User: The target is a DUF1569 domain-containing protein from Flavobacteriaceae.

Target sequence: MKKELLLIQKHLGDIDKVNLKISKANVGWHLDHTLKVINSVSDFLIKSEPKEYKKTFHLLRSITFAVGAFPRGKAKAPKKVLPPKNILKEDIEHQLKLAYENIKLIKELEDHKNFMHPIFKQLNKQQTFKFLKIHTNHHLKIVKSILK

Starting binder: MLSPKGRKRRKLLKAWRKLFEKELKKAFKVFKKAAKEYAKENGIDVSDIDFEDEEVYSPGYLSYLKDLFPGFPFDKYLDFLP

Here is the predicted structure of the unmutated complex.
């Protein structure tokens, strides 16, 4: 995850850049969204009860984690678009500092600390870390495509 | 014409994408039910919102919904999706 967080920091100068052929959201939105997910998921994992973890099989989770990526669907541009929230560089920098701290902290948690994902269901610590890496890289690929 | 291995890989990737899309639609259905319930419980007027419209999930529209639904756990339902 350190590589991904360094890439986020590298793109702080690109916040306002947009390419509607790639995404309706600008670079700033993708960076802000990605960091919010890292920090929110980390907080759920830290606060979780290991005894609540139940190991299950989940076909889509197994395939997606083996692929190591989300499918990149063709985003159909919505016909009506409300303007996204104004995102400040300072807010991204603050979230980035928290993300470095959280990534370090969650590595040291008990193996059966857990997080409930709406699609992949209950993830243990290692699976949650894998999810965060997949999700972060998904949005960084979009950012790279916007900036081409 | 793709090789037999290339054709098999293409079919598996197609099936994976279809399965992912199916599960994503299920997650949106769960969100729609919870959002409508939250609006009812809090007296929020959503008569002008078409939750069946894919635009509801766009970044700008979600920002509007987050302002309209203070206290709804968008992270639990939507933000952790791709």

All structures and binding effects here are computed, not measured.

The first round makes binder replacements F20->W and V56->I. F20 touches target L60, F70, P71 and F120; V56 has no stable contact. Is binding lost?

Advisor: No, predicted binding is gained, and both enter the working design. W20 keeps those partners, adds target I119 and hydrogen-bonds to T64. Its larger ring and NH donor probably help, since I56 makes no lasting contact, though neither replacement is tested alone.

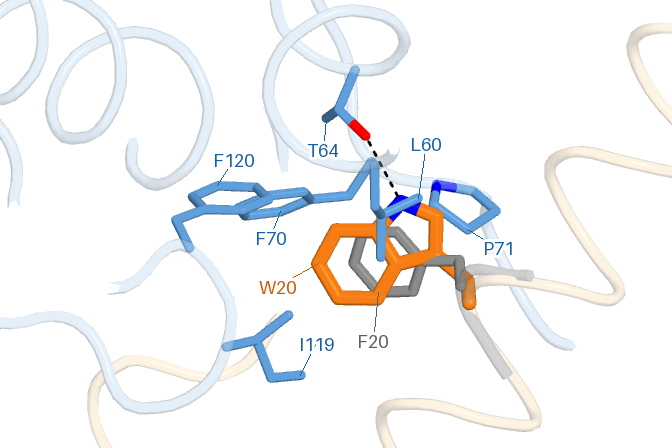
F20->W among target L60, T64, F70 and I119, with the old side chain gray, the new orange and target residues blue. Only one of the repeated predictions is pictured each time, with dashes for its possible hydrogen bonds; the text goes by what most predictions agree on, which may be fewer bonds.

User: Gain, loss or no change from W20->L, S63->Q and D67->W? W20 holds that patch, while S63 grazes target K85 and D67 salt-bridges it.

Advisor: A large predicted loss. L20 retains only target L60 and P71, and W67 loses the salt bridge. Together these probably outweigh Q63's hydrogen bond to the target's K85 backbone.

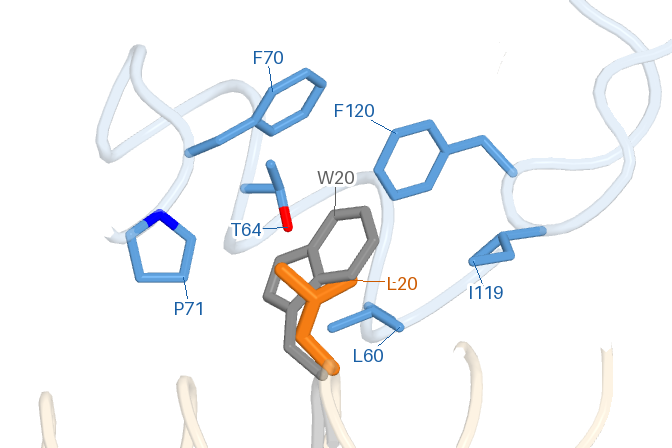
W20->L beside target L60, T64, F70 and P71.

User: Do L24->R and P82->A improve complementarity? The old residues touch target I119 and F70, respectively.

Advisor: No, modelled binding worsens sharply. R24 still meets target I119, and A82's backbone hydrogen-bonds to target H33 and H135. Charge beside a nonpolar patch, or lost packing on target F70 and T64, may be responsible.

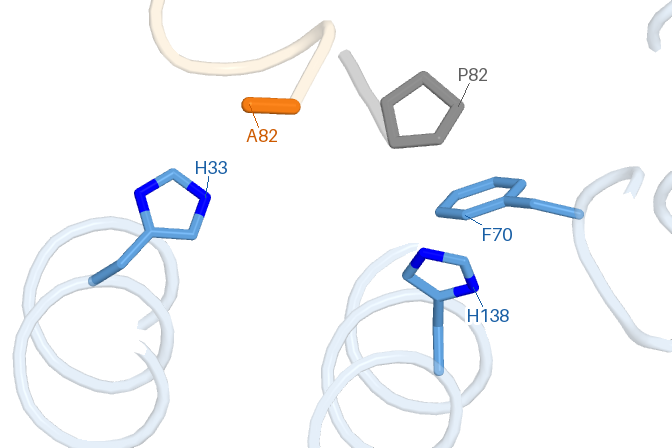
P82->A near target H33, F70 and H138.

User: Is binding lost with R17->W and D79->R? R17 rests on target P71; D79 skims target H33, V37 and H135.

Advisor: Yes, predicted binding declines. W17 adds target R72, and R79 reaches target K36 and V37. Positive charge near that lysine may hurt, as may contacts lost elsewhere.

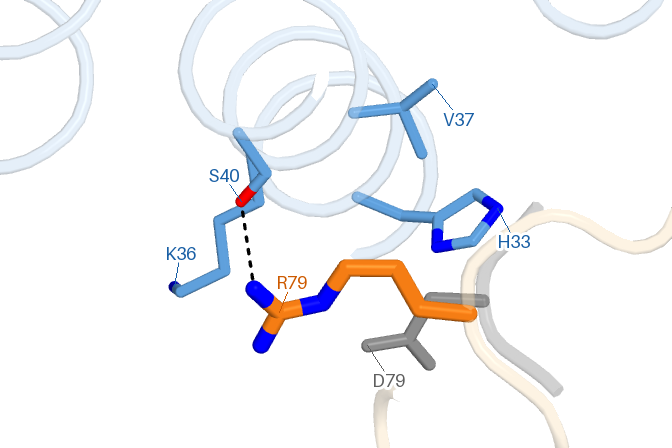
D79->R near target H33, K36 and V37.

User: Gain, loss or no change from F80->P? F80 contacts target V37, S40, V41, F44, F115 and P118, and its backbone hydrogen-bonds to H117.

Advisor: A predicted gain, so P80 joins the working design. It keeps target F115, P118 and the H117 bond, and adds F131. With fewer partners overall, the benefit may come from proline stiffening the loop.

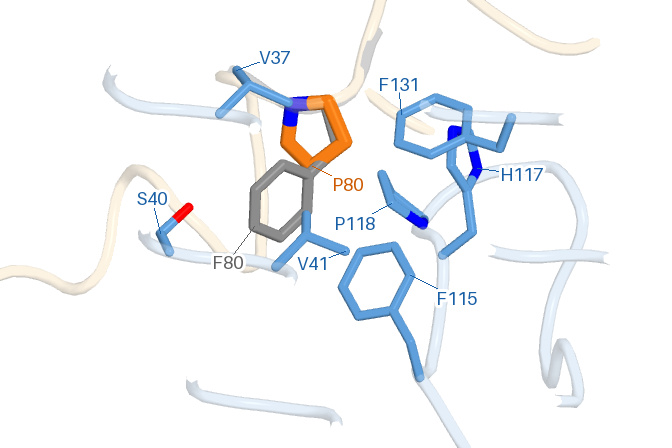
F80->P beside target F115, H117, P118 and F131.

User: Does W16->K improve complementarity? W16 lies against target I63, T64, V67, A69, F70 and P71, hydrogen-bonding to T64.

Advisor: No, predicted binding is far worse, and the binder cannot be placed reliably. A charged, flexible lysine probably suits this largely nonpolar surface poorly.

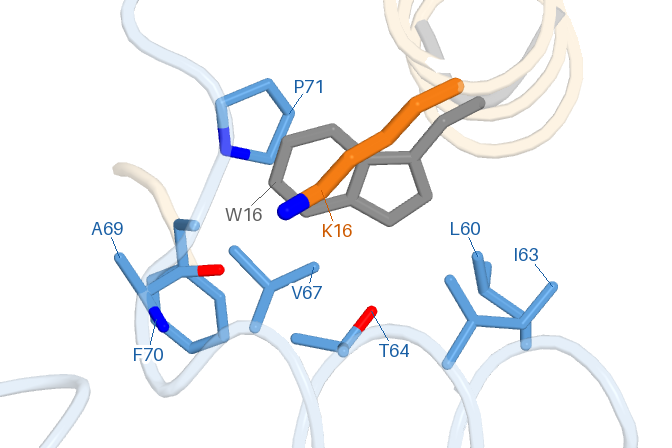
W16->K overlaid on the earlier design's pose, near target I63, T64 and V67.

User: Is binding lost with R17->E and P80->K? R17 now only brushes target P71 and R72; P80 sits against target F115, P118 and F131.

Advisor: Yes, computed binding falls steeply. E17 hardly touches the target, while the new lysine keeps proline's partners and adds target S40 and V41. The contacts don't explain the drop, though lost loop rigidity might.

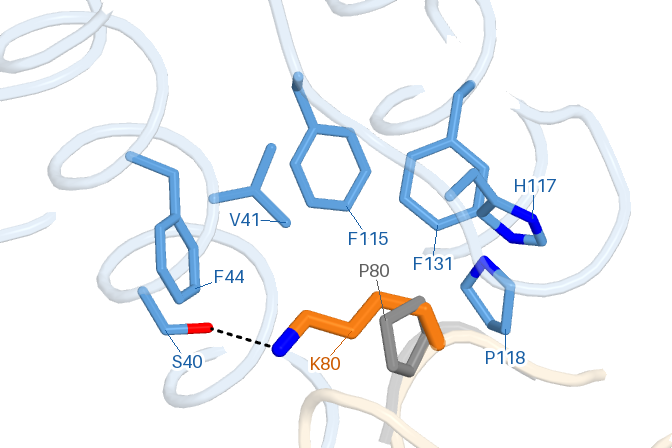
P80->K among target S40, V41, F115 and F131.

User: Gain, loss or no change from E55->D? E55 forms a salt bridge with target K24.

Advisor: Essentially no predicted change, so E55 stays. The shorter D55 meets target P78 and hydrogen-bonds to the K79 backbone, perhaps offsetting the lost bridge.

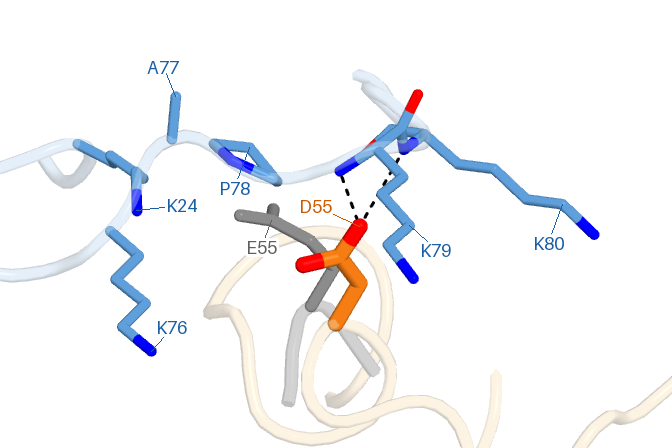
E55->D near target K24, P78 and K79.

User: Do D79->S and P82->L improve complementarity? D79 touches target H33, with a backbone hydrogen bond, and P82 touches target F70.

Advisor: No, expected binding is about the same, and neither is kept. S79 makes only glancing contact, while the leucine's backbone bonds to target H139, possibly compensating.

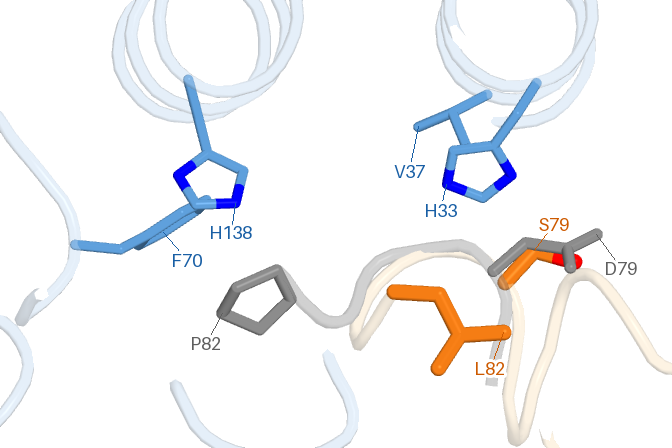
D79->S and P82->L near target H33, V37 and F70.

User: Is binding lost with L12->F, W16->Y and Y64->W? W16 covers the patch around target T64; L12 and Y64 currently lack stable contacts.

Advisor: No, it is predicted to strengthen, and all three enter the working design. F12 reaches target V67. Y16 hydrogen-bonds to target T64 and the A69 backbone. W64 lies against target L82, P83 and K85, bonding to the P83 backbone. Broader aromatic packing and new hydrogen bonds probably help, but the credit cannot be divided.

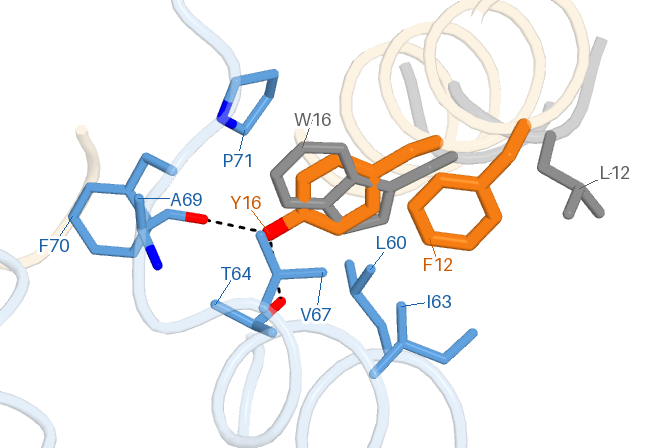
W16->Y and L12->F beside target T64, V67 and A69.

User: Gain, loss or no change from Y61->F, L62->G and L81->F? Y61 touches target K24 and L82 and hydrogen-bonds to the K80 backbone. L62 meets target W29; L81 meets target P118 and I119.

Advisor: A large modelled loss. F61 lacks the bonding hydroxyl and G62 leaves target W29, while F81 keeps leucine's contacts. Either loss could matter, and glycine may also loosen the helix.

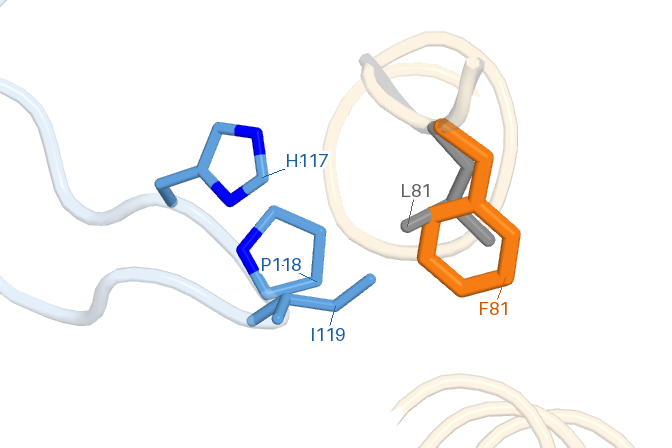
L81->F beside target H117, P118 and I119.

User: Does Y77->F improve complementarity? Y77 only grazes target P118.

Advisor: No, predicted binding is essentially unchanged, so Y77 stays. F77 is equally peripheral, suggesting the hydroxyl matters little.

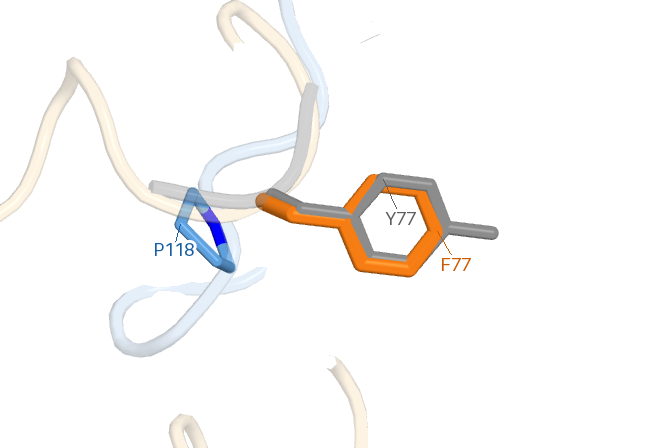
Y77->F near target P118.

User: Is binding lost with K76->L and P82->V? The old residues touch target F44 and F70, respectively.

Advisor: No, it's predicted to be preserved, though neither is adopted. L76 still meets target F44, and V82 touches target H33 and bonds through its backbone to H139, apparently an even trade.

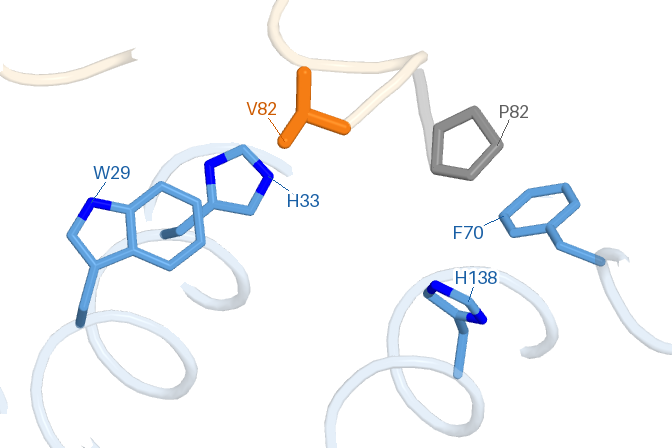
P82->V near target W29, H33 and F70.

User: Gain, loss or no change from W20->K? W20 contacts target L60, F70, P71, I119 and F120 and hydrogen-bonds to T64.

Advisor: A large predicted loss, with no trustworthy bound arrangement. Lysine probably brings charge into a greasy pocket it cannot fill.

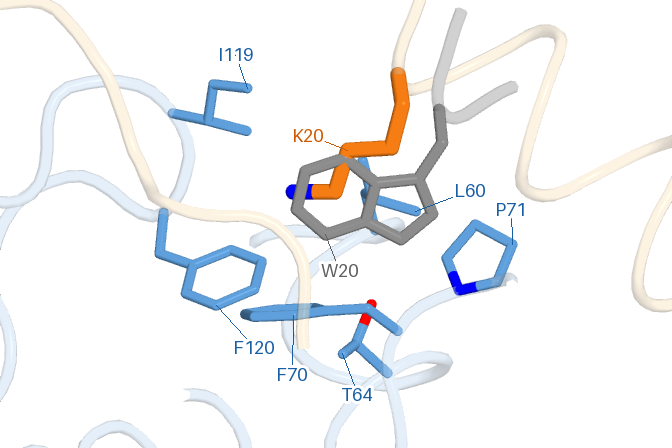
W20->K overlaid on the earlier design's pose, near target L60, F70 and F120.

User: Do P59->A, W64->Y and D79->F improve complementarity? P59 touches target W29 and H30, W64 target L82, P83 and K85, and D79 target H33 and H135.

Advisor: No, computed binding worsens greatly. A59 trades target H30 for A25, Y64 only skims target L82, and F79 loses the backbone bond to target H33. A looser hold on the target loop around P83 may contribute, though no replacement is isolated.

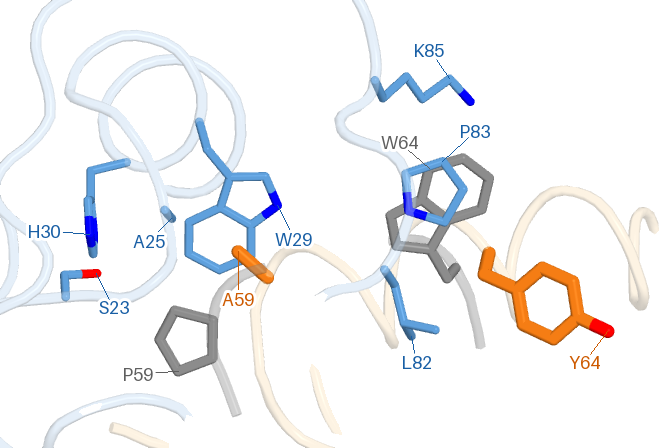
P59->A and W64->Y near target W29, H30, L82 and P83.

User: Is binding lost with D75->N? D75 rests against target S40 and F44.

Advisor: No, predicted binding holds about level, and D75 stays. N75 keeps both partners, so the charge seems dispensable.

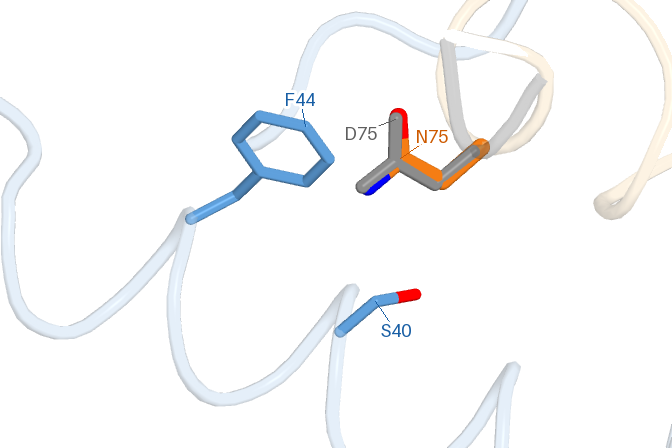
D75->N beside target S40 and F44.

User: Gain, loss or no change from W20->Y? W20 occupies the pocket around target F70 and bonds to T64.

Advisor: A predicted loss. Y20 keeps the nonpolar partners but loses target T64, suggesting that tryptophan's reach and NH both suit this site.

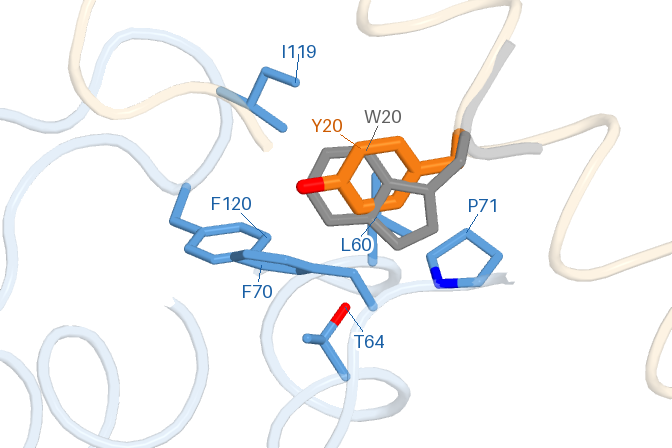
W20->Y among target L60, T64, F70 and F120.

User: Does Y16->M improve complementarity? Y16 touches target L60, I63, T64, V67 and P71, hydrogen-bonding to T64 and A69.

Advisor: No, modelled binding worsens. M16 retains only target I63, T64 and V67, probably because it lacks both the broad ring and the hydroxyl.

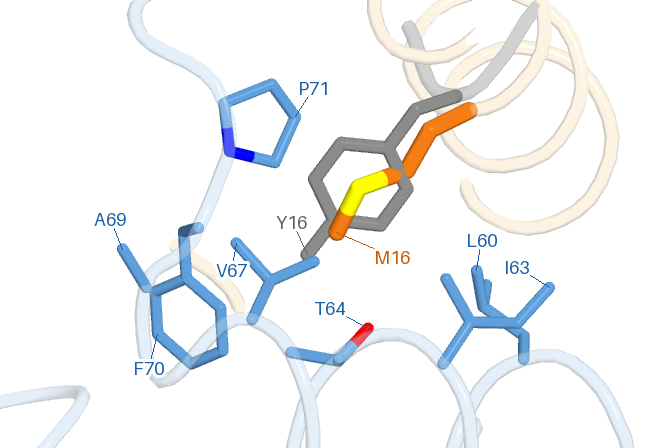
Y16->M near target I63, T64, V67 and A69.

User: Which design is best overall, and what does this target want?

Advisor: The working design carrying L12->F, W16->Y, F20->W, V56->I, Y64->W and F80->P is best, and is predicted to bind far better than the start.

Final binder: MLSPKGRKRRKFLKAYRKLWEKELKKAFKVFKKAAKEYAKENGIDVSDIDFEDEEIYSPGYLSWLKDLFPGFPFDKYLDPLP

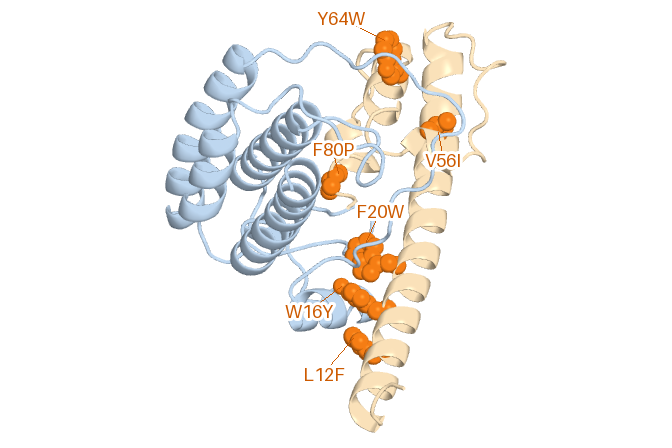
The final complex, with the target pale blue, the binder pale orange and side chains that differ from the start as orange spheres.

The predictions favor hydrogen-bonding aromatics on the binder's first helix, facing the nonpolar patch around target T64: tryptophan at 20, and tyrosine or tryptophan at 16. They also favor proline at binder position 80, against target F115, P118 and F131.

Less certainly, because the evidence comes from combined replacements, they favor binder F12 beside target V67, binder P59 and L62 against target W29, and binder Y61, W64 and D67 along the target loop from K80 to K85. Binder positions 55, 75 and 77 tolerate conservative changes.

Above all, the predictions argue against lysine at binder position 16 or 20, and against smaller side chains there that give up the hydrogen bonds to target T64.